# Designing a nanobody against a DUF503 protein

The surface covered by the binder consisted of several β-strands and a neighbouring loop of a DUF503 domain-containing protein from Thermotogae. It mixed hydrophobic side chains with polar and charged ones. The binder was a nanobody (VHH) of 115 residues.

Target sequence: MRFGRLTITAKLHMISSLKMKRSLLKHVLSRLRKDYNISIIESGLHDSKDWTELTVSIVALASGQIDSIFESIERDVSTINGLEVVSGEKETW

Starting nanobody: QVQLQESGGGLVQAGGSLRLSCAVSGITISRISMYWYRQAPGKQRELVAIITLHGKTFYADSAKGRFTISRDNTKNTVYLQMDNLKPEDTAVYYCNAEYSGDAYWGQGTQVTVSS

Here is the predicted structure of the unmutated complex.
Amino acid sequence: MRFGRLTITAKLHMISSLKMKRSLLKHVLSRLRKDYNISIIESGLHDSKDWTELTVSIVALASGQIDSIFESIERDVSTINGLEVVSGEKETW
Amino acid sequence: QVQLQESGGGLVQAGGSLRLSCAVSGITISRISMYWYRQAPGKQRELVAIITLHGKTFYADSAKGRFTISRDNTKNTVYLQMDNLKPEDTAVYYCNAEYSGDAYWGQGTQVTVSS
Repeated sequence: MRFGRLTITAKLHMISSLKMKRSLLKHVLSRLRKDYNISIIESGLHDSKDWTELTVSIVALASGQIDSIFESIERDVSTINGLEVVSGEKETW
Repeated sequence: QVQLQESGGGLVQAGGSLRLSCAVSGITISRISMYWYRQAPGKQRELVAIITLHGKTFYADSAKGRFTISRDNTKNTVYLQMDNLKPEDTAVYYCNAEYSGDAYWGQGTQVTVSS
């Protein structure tokens, strides 16, 4: 049994307010929760309209499964218009 | 209880340098991301710099190439080195941490850059 944490740091383009950011992230997080069996939150940078930090947690039988899911999540987030992933930091244990 | 205390602000001439410190107690910073924000009078608070739990650093466009965020895990302290300061950098600077579902802020330190 393995646990995984993925922390994504991303720039936000074309966001003019914190209210607009929250609306975008509500949609993004809702979709990721639907598509993956994960727990995910905005874990930092709440007061920045230009940046976000998202943290994902998951449990799986093997670390290879966790790595595959995290890679898929990073790819999906990278395809979101106006959102540029600059870092994905992973930890398993 | 978590406390963040900024220091190192002051009055400086354009082109000068300052180093801000953020002393943290009540949490260990080596396992969390830390941030610097600033707020100028009449403006919204804006992100300046990020240091991730793994030590990667990112900067707002306005700070890139002039500011350096760092941390000393043995002192539980985060720094912001600010070089080639401009009048536009005049603001109250805040450090920020997110821990256990809560956001923690320091009281802020004033930086004033005169022309």

Residues are numbered sequentially along each chain, not by an antibody scheme. All structures and binding effects described here, however believable, were computed and not measured. Every mutation was made in the binder, and each variant was compared with its parent, the best design up to that point.

## 1. p.Glu98Gln

Glu98, in CDR3, lay against the target's Gly44 and His46 and hydrogen-bonded to the histidine. With glutamine there, predicted affinity stayed about the same, and the parent was kept. Gln98 preserved these contacts and also reached the target's Ser43. An amide can hydrogen-bond much as a carboxylate does, so the charge seemed dispensable in this setting.

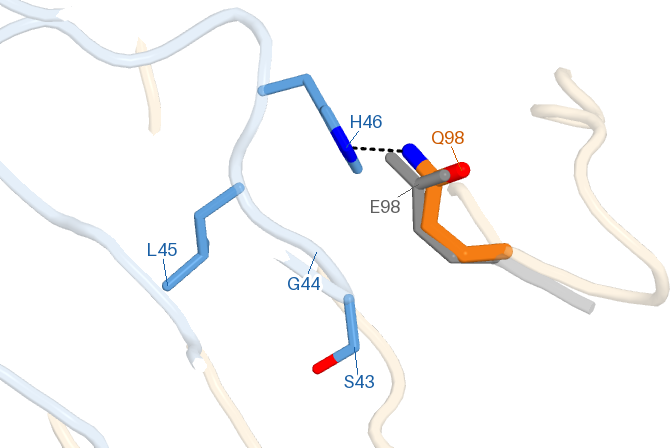
p.Glu98Gln beside target residues Ser43, Gly44, Leu45 and His46, with the old side chain in gray, the new one in orange and the target's residues in blue. Each close-up shows one of several predicted models, with close polar atoms joined by dashes; the text counts only contacts that most of the models share.

## 2. p.Tyr35Phe

In CDR1, Tyr35 rested on the target's Gly44 and Leu45 and formed a hydrogen bond with its Glu53. Phenylalanine made the modelled interaction much weaker and was discarded. The variant could not be placed reliably on the target. Removing the hydroxyl may have left a wholly nonpolar ring next to a carboxylate that prefers polar company.

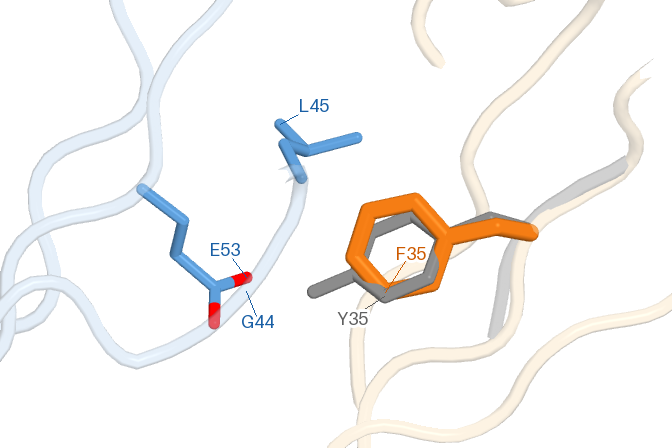
p.Tyr35Phe laid onto the parent's pose, near target Gly44, Leu45 and Glu53.

## 3. p.Tyr35Asn

The same tyrosine, which spanned the target's Gly44, Leu45 and Glu53, was replaced by asparagine. Predicted affinity hardly moved, so the parent stood. Asn35 touched only Leu45, while the binder's Glu98 gained a hydrogen bond to that leucine's backbone. The bond to Glu53 was therefore not indispensable. Perhaps a small polar residue left room for water, or the new bond compensated.

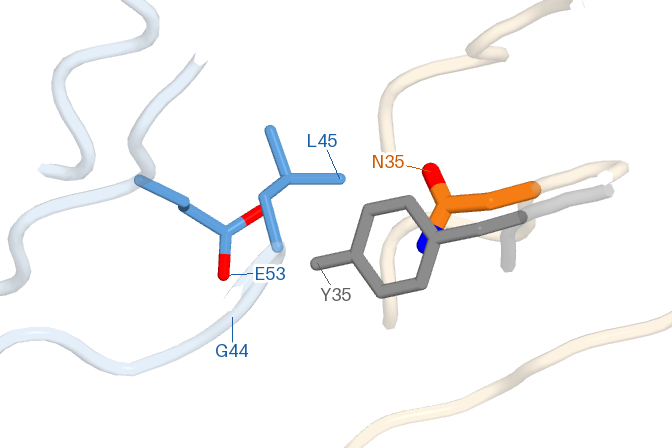
p.Tyr35Asn with target Gly44, Leu45 and Glu53.

## 4. p.Lys56Arg

Lys56, in CDR2, only grazed the target's Ser87 and Glu89. Arginine was expected to hurt binding badly and was not retained. No dependable pose emerged. Both residues are positively charged, and the lysine's faint contacts did not explain so large an effect.

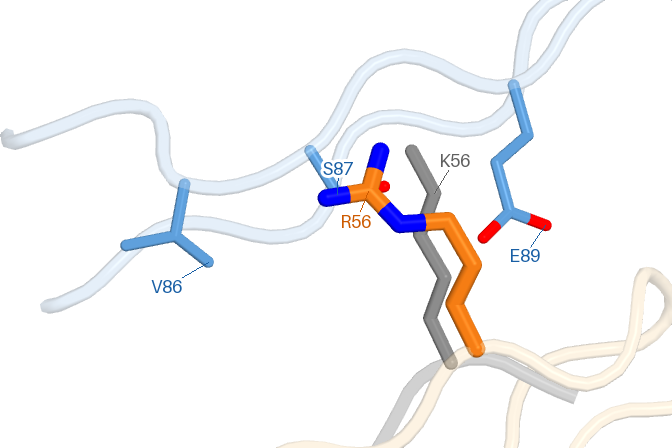
p.Lys56Arg near target Val86, Ser87 and Glu89.

## 5. p.Tyr59Leu

Tyr59, also in CDR2, made only marginal contact with the target's Trp51. Predicted affinity fell when it became leucine, and the tyrosine stayed. The variant's placement was uncertain. The aromatic ring might have supported the nanobody's own structure, but the interface contacts offered no explanation.

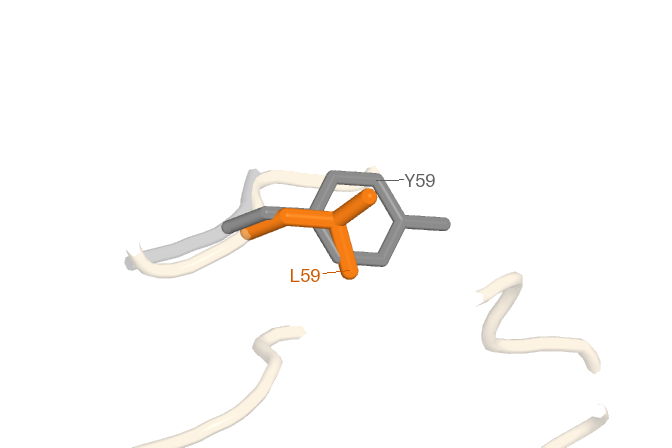
p.Tyr59Leu, with no target residue close enough to be drawn.

## 6. p.Glu98Leu

This mutation put leucine in place of the glutamate that met the target's Gly44 and hydrogen-bonded to its His46. The modelled interaction became far weaker, leaving the parent in place. The complex had no well-defined arrangement. Unlike glutamate or glutamine, leucine has no side-chain hydrogen-bonding group, which suggested that this loop needed a polar partner.

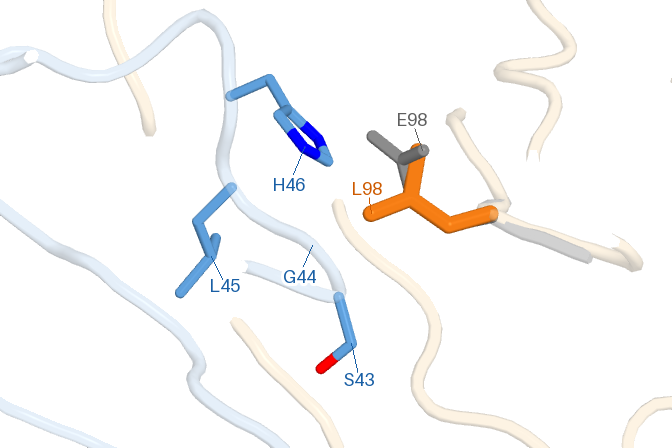
p.Glu98Leu superimposed on the parent's pose, beside target Ser43, Gly44, Leu45 and His46.

## 7. p.Thr52Asp

Thr52, in CDR2, sat against the target's Glu89 and hydrogen-bonded to it. Aspartate was expected to hurt, and it was dropped. Although the variant's pose was unresolved, a likely reason was that a hydroxyl able to donate a hydrogen bond had become a negative charge facing another.

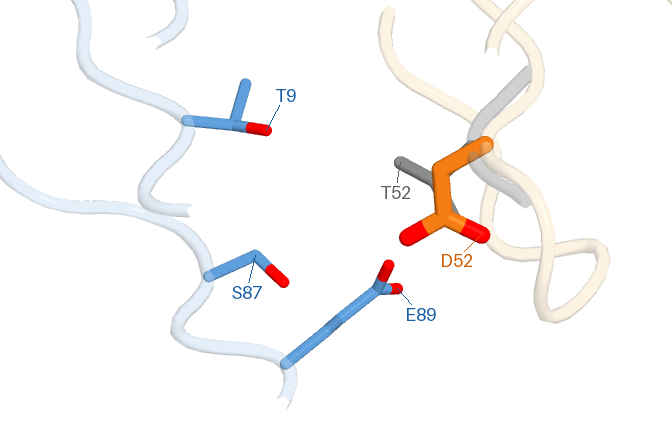
p.Thr52Asp laid onto the parent's pose, with target Thr9, Ser87 and Glu89.

## 8. p.Phe58Trp

The CDR2 residue Phe58 nestled among the target's Thr9, Trp51, Val86 and Ser87. With tryptophan, predicted affinity fell steeply, and the parent remained. No trustworthy binding mode was found. The double ring was probably too large for a site already bounded by several target residues.

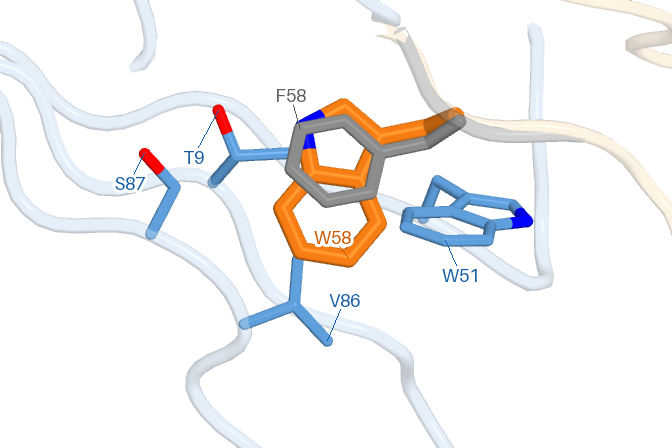
p.Phe58Trp superimposed on the parent's pose, among target Thr9, Trp51, Val86 and Ser87.

## 9. p.Ser33Tyr

Ser33, in CDR1, formed a hydrogen bond with the target's Glu53. Tyrosine left the modelled interaction much weaker and was rejected. The nanobody could not be positioned with confidence. Tyrosine also carries a hydroxyl, but at the end of a bulky ring, so it probably could not fit where serine had.

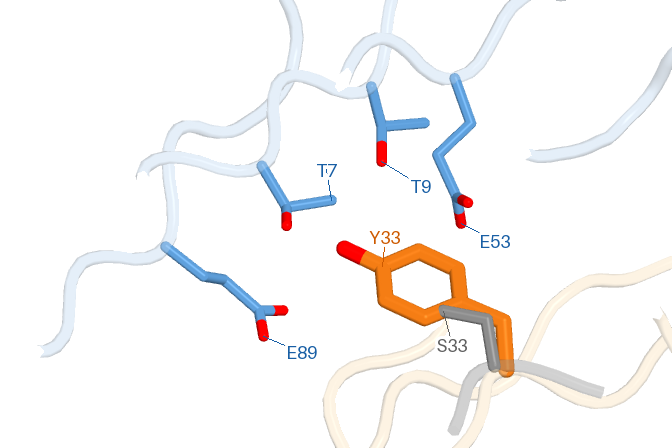
p.Ser33Tyr near target Thr7, Thr9, Glu53 and Glu89.

## 10. p.Arg31Asp

Arg31, in CDR1, made a salt bridge with the target's Glu91 while lying near the like-charged Arg5. Reversing its charge was expected neither to help nor to hurt appreciably, so the parent was kept. Asp31 had no persistent target contact, and the binder's His54 lost its hydrogen bond to Glu89. Arginine's attraction and repulsion may have roughly cancelled, leaving little to lose.

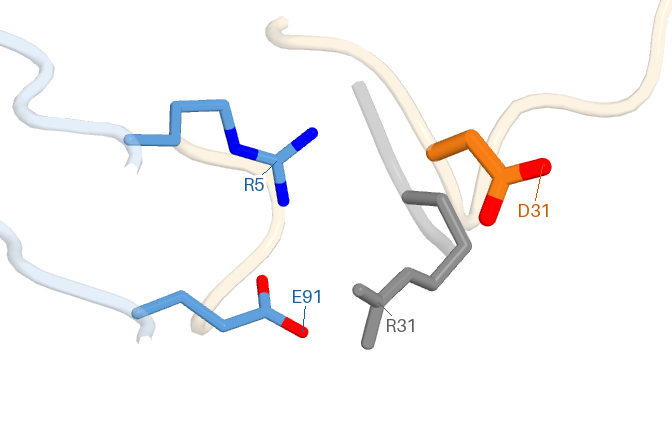
p.Arg31Asp with target Arg5 and Glu91.

## 11. p.His54Phe

His54, in CDR2, leaned on the target's Glu89 and hydrogen-bonded to it. Phenylalanine lowered predicted affinity and was not carried forward. The variant gave no reliable pose. A bulky ring without polar atoms was plausibly a poor neighbour for the glutamate.

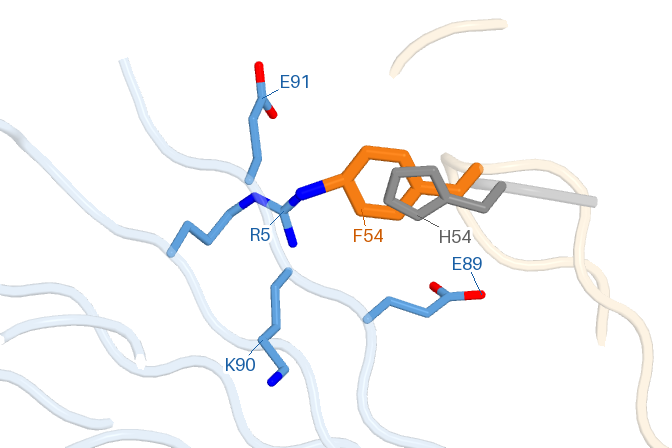
p.His54Phe near target Arg5, Glu89, Lys90 and Glu91.

## 12. p.Thr52Tyr

The threonine that touched and hydrogen-bonded to the target's Glu89 was exchanged for tyrosine. This was expected to hurt severely, and Thr52 was retained. The binding geometry was left undetermined, but crowding was a likely cause. Together with the aspartate variant, this suggested a need for a small, uncharged hydrogen-bond donor.

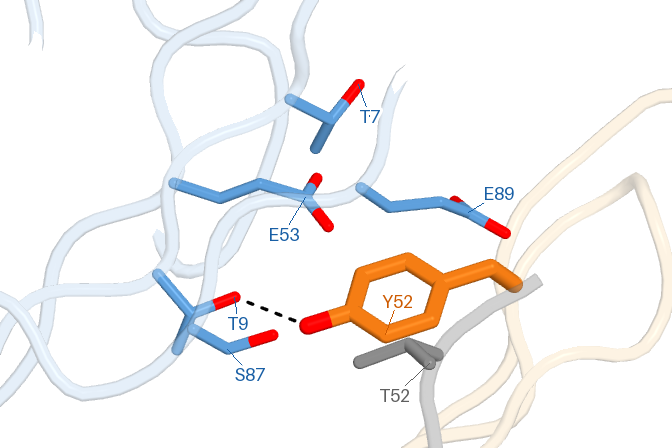
p.Thr52Tyr with target Thr7, Thr9, Glu53, Ser87 and Glu89.

## 13. p.Tyr35Glu

Glutamate replaced the tyrosine that covered the target's Gly44 and Leu45 and bonded to its Glu53. Predicted affinity fell sharply, so the parent was unchanged. No convincing pose was obtained, and repulsion from Glu53 was a plausible cause. Of the residues tried here, only the neutral polar ones, tyrosine and asparagine, were tolerated.

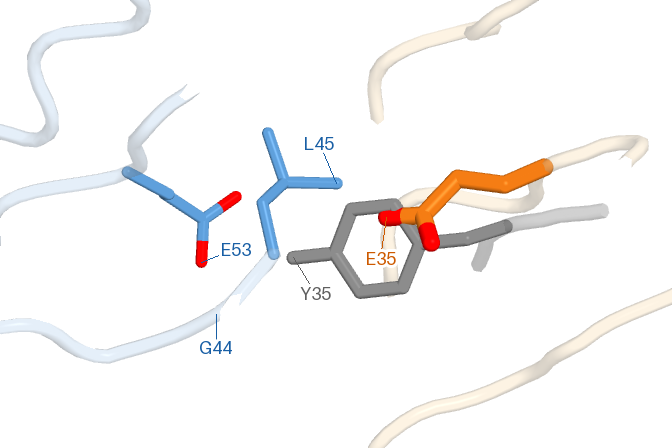
p.Tyr35Glu beside target Gly44, Leu45 and Glu53.

## 14. p.Phe58Tyr

This mutation added a hydroxyl to the ring lying among the target's Thr9, Trp51, Val86 and Ser87. The modelled interaction got far weaker, and the variant was set aside. Its position on the target was uncertain. As with tryptophan, the site seemed unable to accept anything larger than phenylalanine.

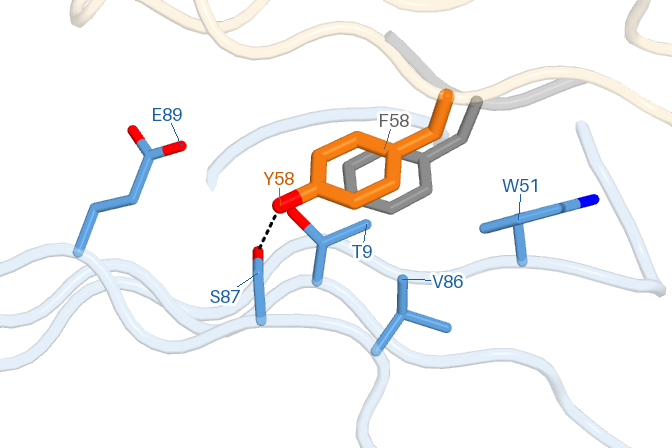
p.Phe58Tyr among target Thr9, Trp51, Val86, Ser87 and Glu89.

## 15. p.Phe58His

Histidine was substituted for the same phenylalanine, the contact for the target's Thr9, Trp51, Val86 and Ser87. Predicted affinity rose, and this variant became the parent.

His58 still lay against Thr9, Trp51 and Val86, and now hydrogen-bonded to Ser87. Elsewhere, the binder's Glu98 gained a hydrogen bond to the backbone of the target's Leu45, though it also came near the like-charged Asp47. The smaller ring probably fitted where tyrosine and tryptophan could not, while offering a nitrogen to the serine.

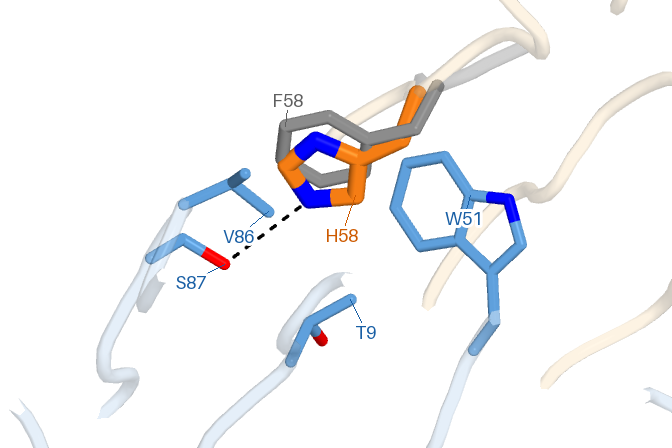
p.Phe58His among target Thr9, Trp51, Val86 and Ser87.

## 16. p.Glu98Gln

Glutamine was tried again at position 98, now with His58 present. In this parent, Glu98 touched the target's Gly44 and His46, hydrogen-bonded to the His46 side chain and the backbone of Leu45 and His46, and lay near Asp47. The modelled interaction got weaker, so Glu98 stayed.

Gln98 merely brushed the stretch from Ser43 to His46. Losing the hydrogen bonds apparently outweighed any relief of repulsion from Asp47. A mutation that had been neutral in one parent could thus be costly in another, perhaps because the glutamate now did more.

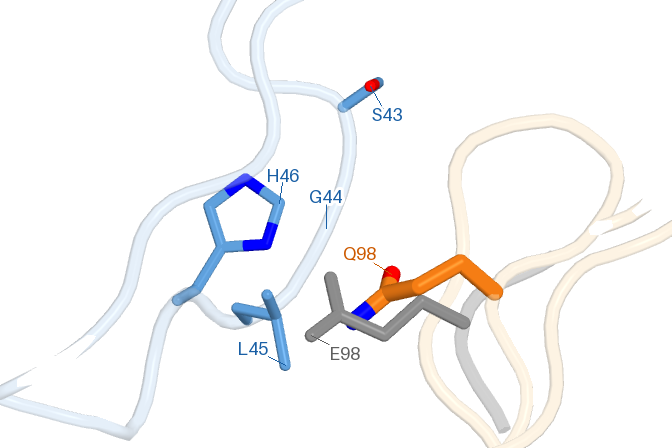
p.Glu98Gln in the His58 background, beside target Ser43, Gly44, Leu45 and His46.

## 17. p.His54Gly

In the current parent, His54 rested on the target's Glu89 without a hydrogen bond. Replacing it with glycine strengthened the modelled interaction, and the mutation was adopted.

Gly54 hydrogen-bonded to Glu89 through its own backbone, and the binder's Lys56 gained a bond to the backbone of the target's Gly88. The binder's Thr52 stopped packing against Glu89 but kept its hydrogen bond. Glycine's small size and flexibility may have let CDR2 settle against the strand, which the bulky phenylalanine would not have allowed.

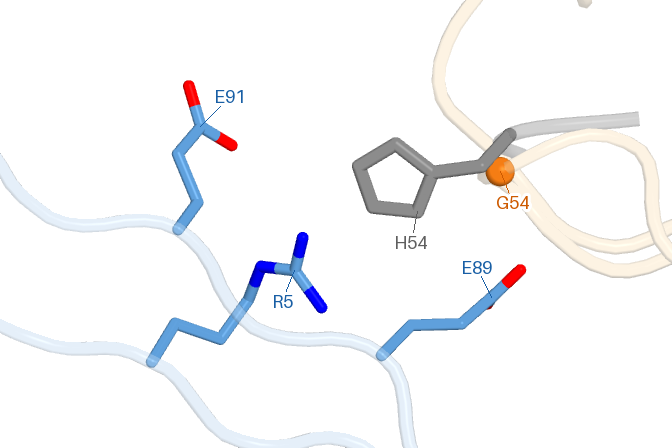
p.His54Gly near target Arg5, Glu89 and Glu91.

## The resulting design

The best design was p.His54Gly/p.Phe58His, with both mutations in CDR2. Its predicted affinity was far above that of the starting nanobody, although confidence in the modelled interface was only moderate.

Final nanobody: QVQLQESGGGLVQAGGSLRLSCAVSGITISRISMYWYRQAPGKQRELVAIITLGGKTHYADSAKGRFTISRDNTKNTVYLQMDNLKPEDTAVYYCNAEYSGDAYWGQGTQVTVSS

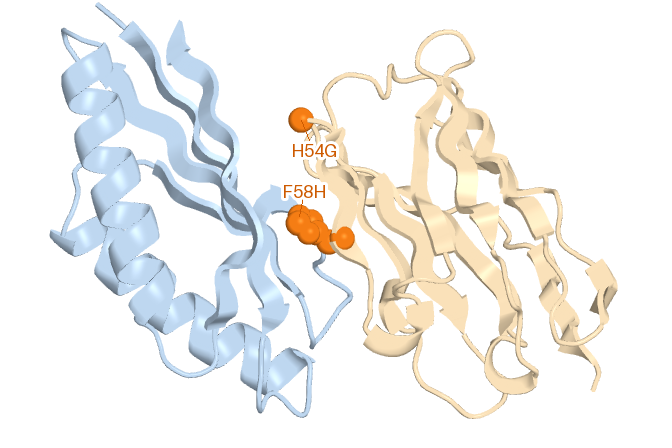
The whole final complex, with the target in pale blue, the binder in pale orange and the side chains that differ from the start as orange spheres.

## What this target wants from a binder

Along the target's strand from Val86 to Glu89, the predictions favored compact CDR2 residues that could hydrogen-bond: threonine at 52, glycine at 54 and histidine at 58, with lysine preferred to arginine at 56. Tyrosine at 59 was also preferred to leucine, for reasons that remained unclear.

Facing the target's Glu53, they favored a small serine at binder position 33 and a neutral polar residue at 35. Against the target's Gly44 to His46, position 98 needed a polar side chain, with glutamate preferred once His58 was present. Position 31 tolerated charge reversal despite its salt bridge.

The binder's Leu47 and Ile50 covered the target's hydrophobic Leu45 and Trp51, its Tyr37 and Trp105 met the target's Asp47, and its Asp61 paired with Lys11. None of these was mutated, so their importance was untested.

The predictions argued against added bulk at binder positions 33, 52 and 58, against acidic residues at 35 and 52 beside the target's glutamates, and against purely hydrophobic replacements at 35, 54 and 98.